The target is translation initiation factor IF-3 from Actinomycetota, possibly a single domain of it.

Target sequence: MNDRIRAREVRLIGPEGEQIGIKPLPEALLMAREQGLDLVEVAAKSNPPVCRVMDYGKYKYEAAQRDKESRKKATHVTVKEMKYRPKIGIGDFNTKTSKVEAFLLDGNKVKVTIMFRGREMQHPELGRNILERVAEAVVHAGAVEVYPKQDGRNMIMVLGPDKKAQAAWRAEQEAAAEAAAAVEAAEAEAAKAAEKPVEATPAEATPAEATQD

Starting antibody Fv, numbered sequentially along each chain: VH: DVQLQESGPSLVKPSQTLSLTCSVTGDSIRRQFWSWIRKFPGNRLEYMGYVYNSEYTLYNPSLKSRISITRDTSKNQYYLDLNSVTTEDTATYYCANRNSHYWGQGTLVTVSA VL: DIVLTQSPATLSVTPGNSVSLSCRASQSVDEDVHWYQQKSHESPRLLIKYANQRESGIPSRFRGRGRGTRFRLSINSVETEDFGMYFCQQDYGTLLTFGGGTKLEIK

All structures and binding outcomes here are computer predictions, not measurements.

## Heavy Y56H

Q: Heavy Y56 packs against target R128, E132, Y147 and P148 and hydrogen-bonds to E132. Can histidine take its place?

A: Predicted binding is far weaker, and no reliable pose emerges. The smaller ring probably cannot both fill this site and reach E132.

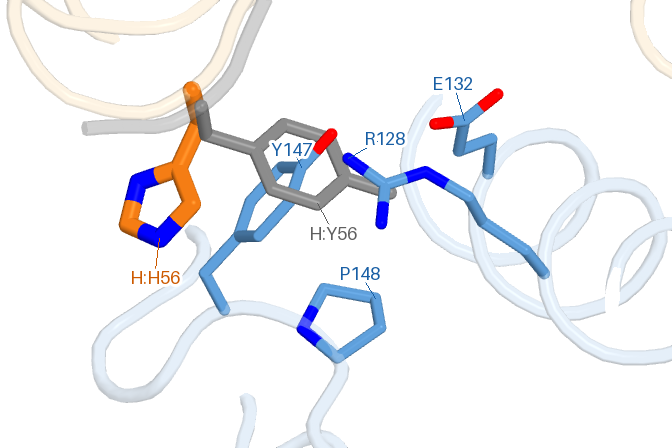
Heavy Y56H near target R128, E132, Y147 and P148, with the old side chain gray, the new one orange and target residues blue. Here and below, any dashes link polar atoms that lie close in one sampled model; the discussion ignores those that don't recur across predictions.

## Light G93D

Q: The backbone of light G93 hydrogen-bonds to target N129. What does G93D do?

A: It is expected to hurt badly, leaving the pose uncertain. Aspartate may crowd this turn or bring negative charge too near target E125.

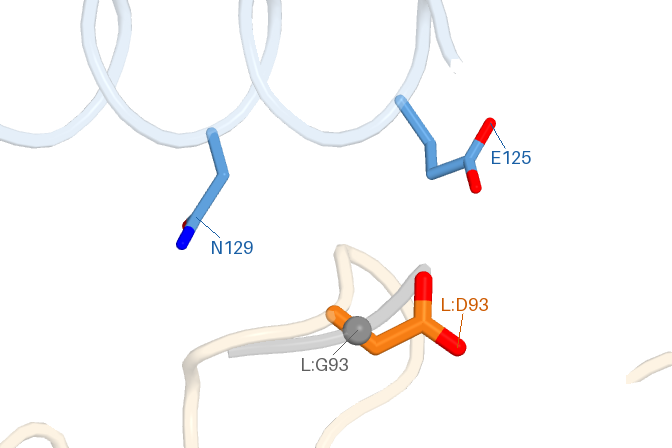
Light G93D with target E125 and N129.

## Heavy N99V

Q: Heavy N99 rests against target E136. How does valine fare here?

A: The modelled interface deteriorates. Valine only grazes E136, and heavy Q32 leaves target V139, although heavy R98 gains a hydrogen bond to target N129. A branched, nonpolar group may be ill-suited beside a carboxylate.

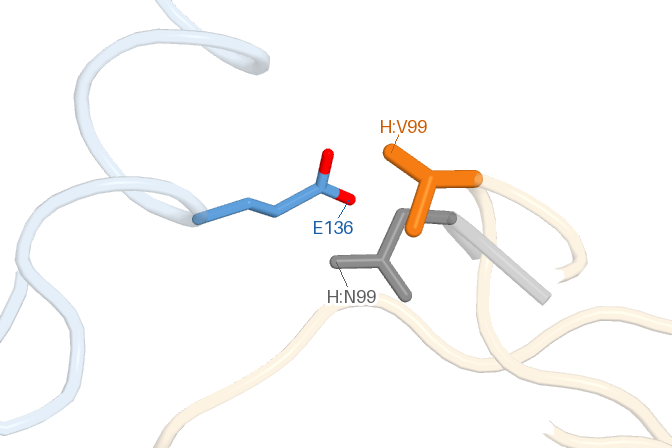
Heavy N99V with target E136.

## Light E31D

Q: Light E31 packs against target I90 and hydrogen-bonds to its backbone. What happens with aspartate?

A: This variant is a poorer predicted binder. Light D31 makes no lasting contact, probably because it is too short. Heavy R98 gains a hydrogen bond to target N129, but light G93 loses its own, and light D91 loses its salt bridge to target R133.

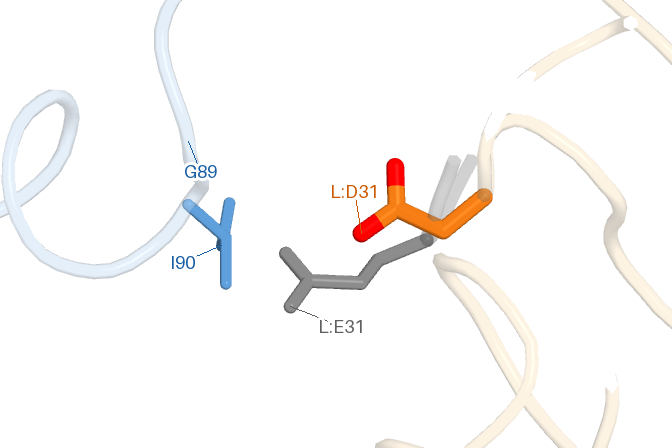
Light E31D with target G89 and I90.

## Heavy N53P

Q: Heavy N53, in CDR-H2, just brushes target Y147. What follows from N53P?

A: Predicted binding is much weaker, with no dependable pose. So faint a contact hardly explains this. Proline may instead distort the loop carrying heavy Y52 and Y56.

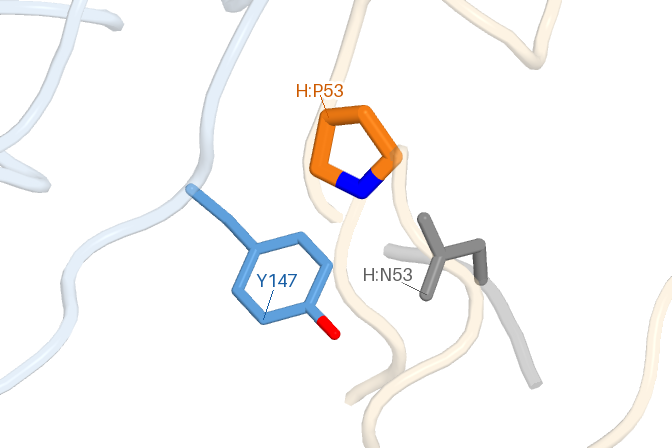
Heavy N53P, overlaid on the earlier design's pose, with target Y147.

## Light D30I

Q: Light D30, in CDR-L1, has no persistent contact with the target. Does isoleucine change anything?

A: The modelled interface improves, making this variant the current lead. Light I30 packs against target K87, while heavy Q32 and N99 lose their packing against target V139 and E136. Isoleucine may suit the hydrocarbon part of the lysine, or removing the charge may be what matters.

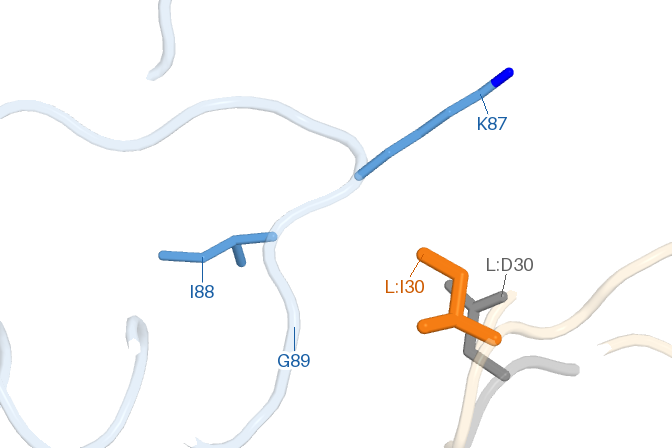
Light D30I with target K87, I88 and G89.

## Heavy Y56V

Q: Heavy Y56 still lies among target R128, E132, Y147 and P148. How does valine compare?

A: The substitution is expected to hurt greatly. Valine keeps only the packing against Y147. Taken with histidine, this suggests the site needs tyrosine's large ring, its hydroxyl, or both.

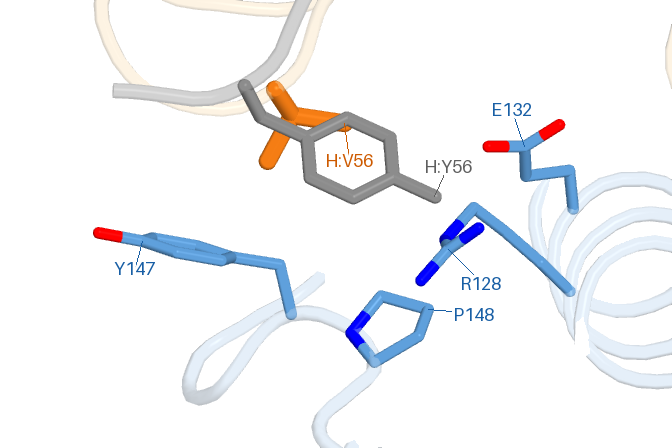
Heavy Y56V with target R128, E132, Y147 and P148.

## Heavy R98K

Q: Heavy R98 packs against target E132 and E136 and forms salt bridges with both. What does lysine do?

A: Predicted binding is about the same, so the current lead keeps arginine. Lysine loses the packing against E132 but retains both salt bridges, and small contacts appear elsewhere. Positive charge seems to be the main requirement.

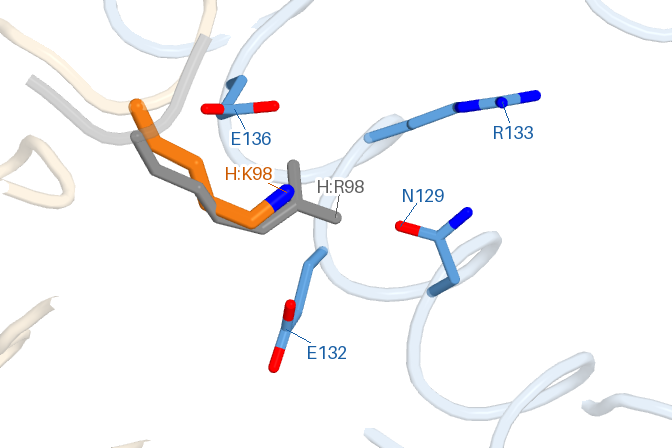
Heavy R98K with target N129, E132, R133 and E136.

## Heavy N99S

Q: In the current lead, heavy N99 only skims target E136. What about serine?

A: The result is a better predicted binder and becomes the current lead. Contacts do not explain it: serine also only skims E136, and light I30 slips off target K87. Given valine's result, a small polar residue may simply suit this loop.

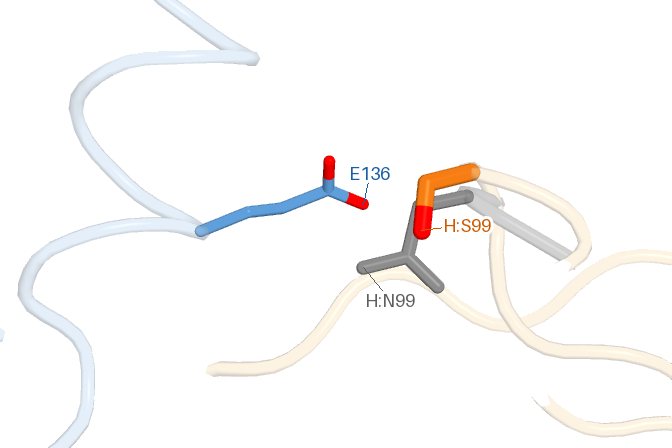
Heavy N99S with target E136.

## Heavy T57P

Q: The backbone of heavy T57 hydrogen-bonds to target R128. How does proline affect the design?

A: The modelled interface deteriorates. That bond disappears, heavy Y56 stops packing against R128, and heavy N53 loses a hydrogen bond to target Y147. Fresh packing elsewhere does not compensate. Proline's rigid backbone probably shifts CDR-H2.

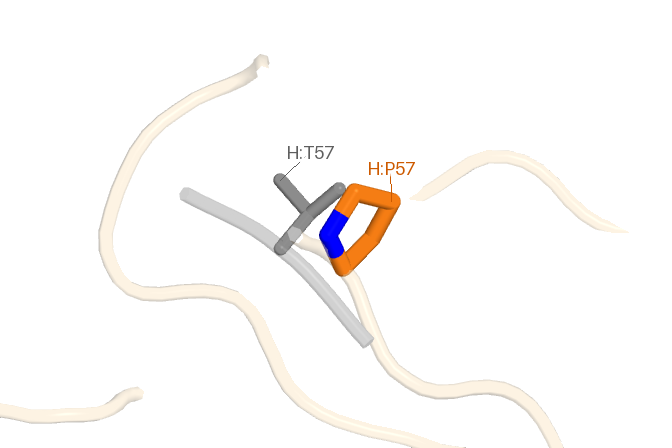
Close-up of heavy T57P.

## Light T94L

Q: Light T94 now packs against target R128. What comes of T94L?

A: Predicted binding is stronger, and the current lead adopts leucine. It packs against target E125, R128 and N129, while light G93 regains its backbone hydrogen bond to N129. The longer nonpolar side chain likely covers more of these residues' hydrocarbon stems.

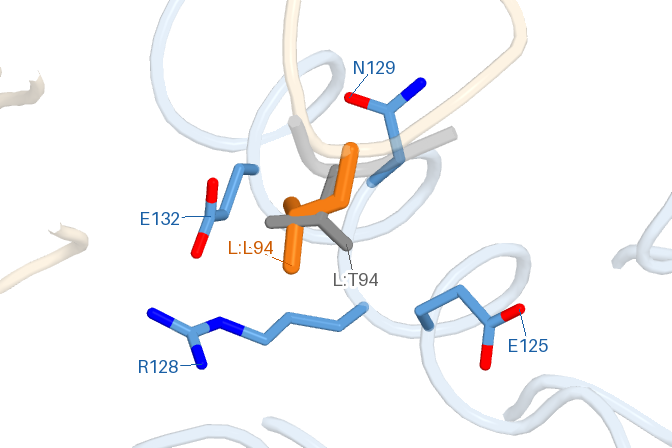
Light T94L with target E125, R128, N129 and E132.

## Heavy R30T

Q: Heavy R30, in CDR-H1, makes no stable target contact. Does threonine matter here?

A: Predicted binding hardly moves, and the substitution is not kept. Threonine also stays clear of the target, which probably explains the tolerance. Neighboring heavy R31 trades a salt bridge with target D162 for packing against target A165.

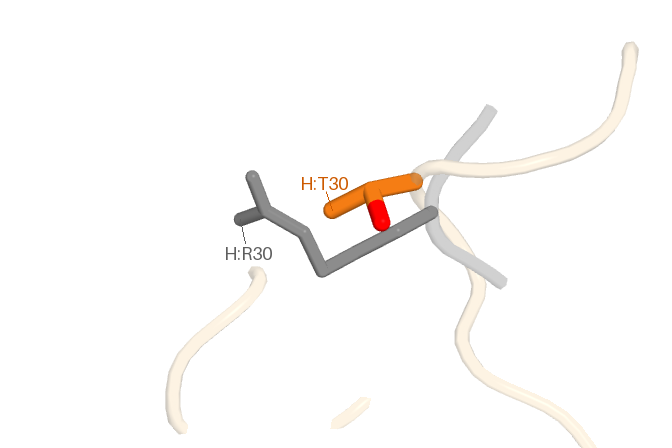
Close-up of heavy R30T.

## Heavy T57N

Q: Heavy T57 still meets target R128 through its backbone. What is the effect of asparagine?

A: The modelled interface is essentially unchanged, so threonine stays. The hydrogen bond survives, suggesting it does not rely on threonine's side chain.

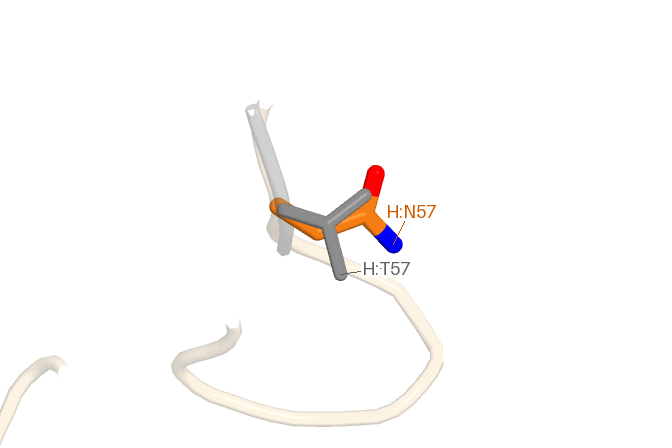
Close-up of heavy T57N.

## Heavy T57W

Q: With heavy T57 bonded to target R128 as before, how does tryptophan fare?

A: It is a comparable predicted binder and is not carried forward. The backbone bond persists and the ring adds no contact. This position appears to accept varied side chains, provided the backbone is not constrained as it is by proline.

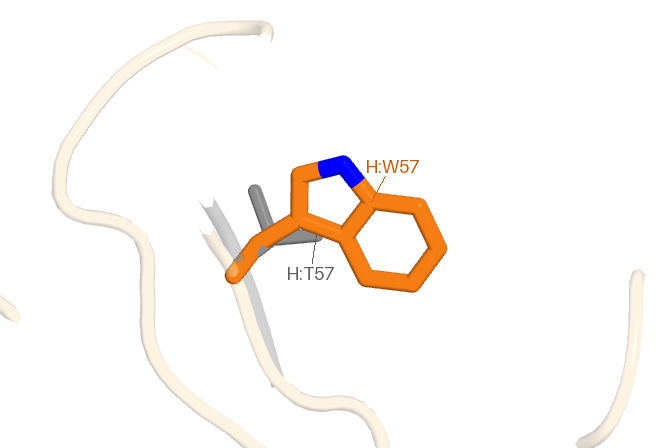
Heavy T57W, with the previous binder overlaid on the new pose.

## What the target wants

The best design combines light D30I, heavy N99S and light T94L. Its predicted binding is far stronger than the starting design's, and its interface is modelled with confidence.

Final sequence: VH: DVQLQESGPSLVKPSQTLSLTCSVTGDSIRRQFWSWIRKFPGNRLEYMGYVYNSEYTLYNPSLKSRISITRDTSKNQYYLDLNSVTTEDTATYYCANRSSHYWGQGTLVTVSA VL: DIVLTQSPATLSVTPGNSVSLSCRASQSVIEDVHWYQQKSHESPRLLIKYANQRESGIPSRFRGRGRGTRFRLSINSVETEDFGMYFCQQDYGLLLTFGGGTKLEIK

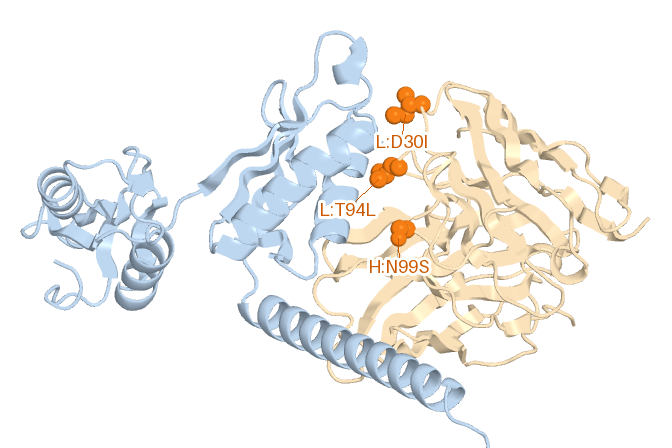
The final complex, with the target pale blue, the binder pale orange and side chains that differ from the start as orange spheres.

The predictions favor an interface centered on the target helix running from E125 to E136. They favor tyrosine at heavy 56, between that helix and target Y147 and P148, and a positive charge at heavy 98 facing target E132 and E136. In the light chain, they favor glutamate at 31 to reach target I90, glycine at 93 beside target N129, and leucine at 94 against the helix. Light D32 and D91 pair with target R133, though neither is varied here.

At the edges, the predictions prefer isoleucine to aspartate at light 30 and small, polar serine at heavy 99, while heavy 30 and 57 allow some latitude. They disfavor shrinking heavy Y56 or light E31, aspartate at light 93, valine at heavy 99, and proline at heavy 53 or 57.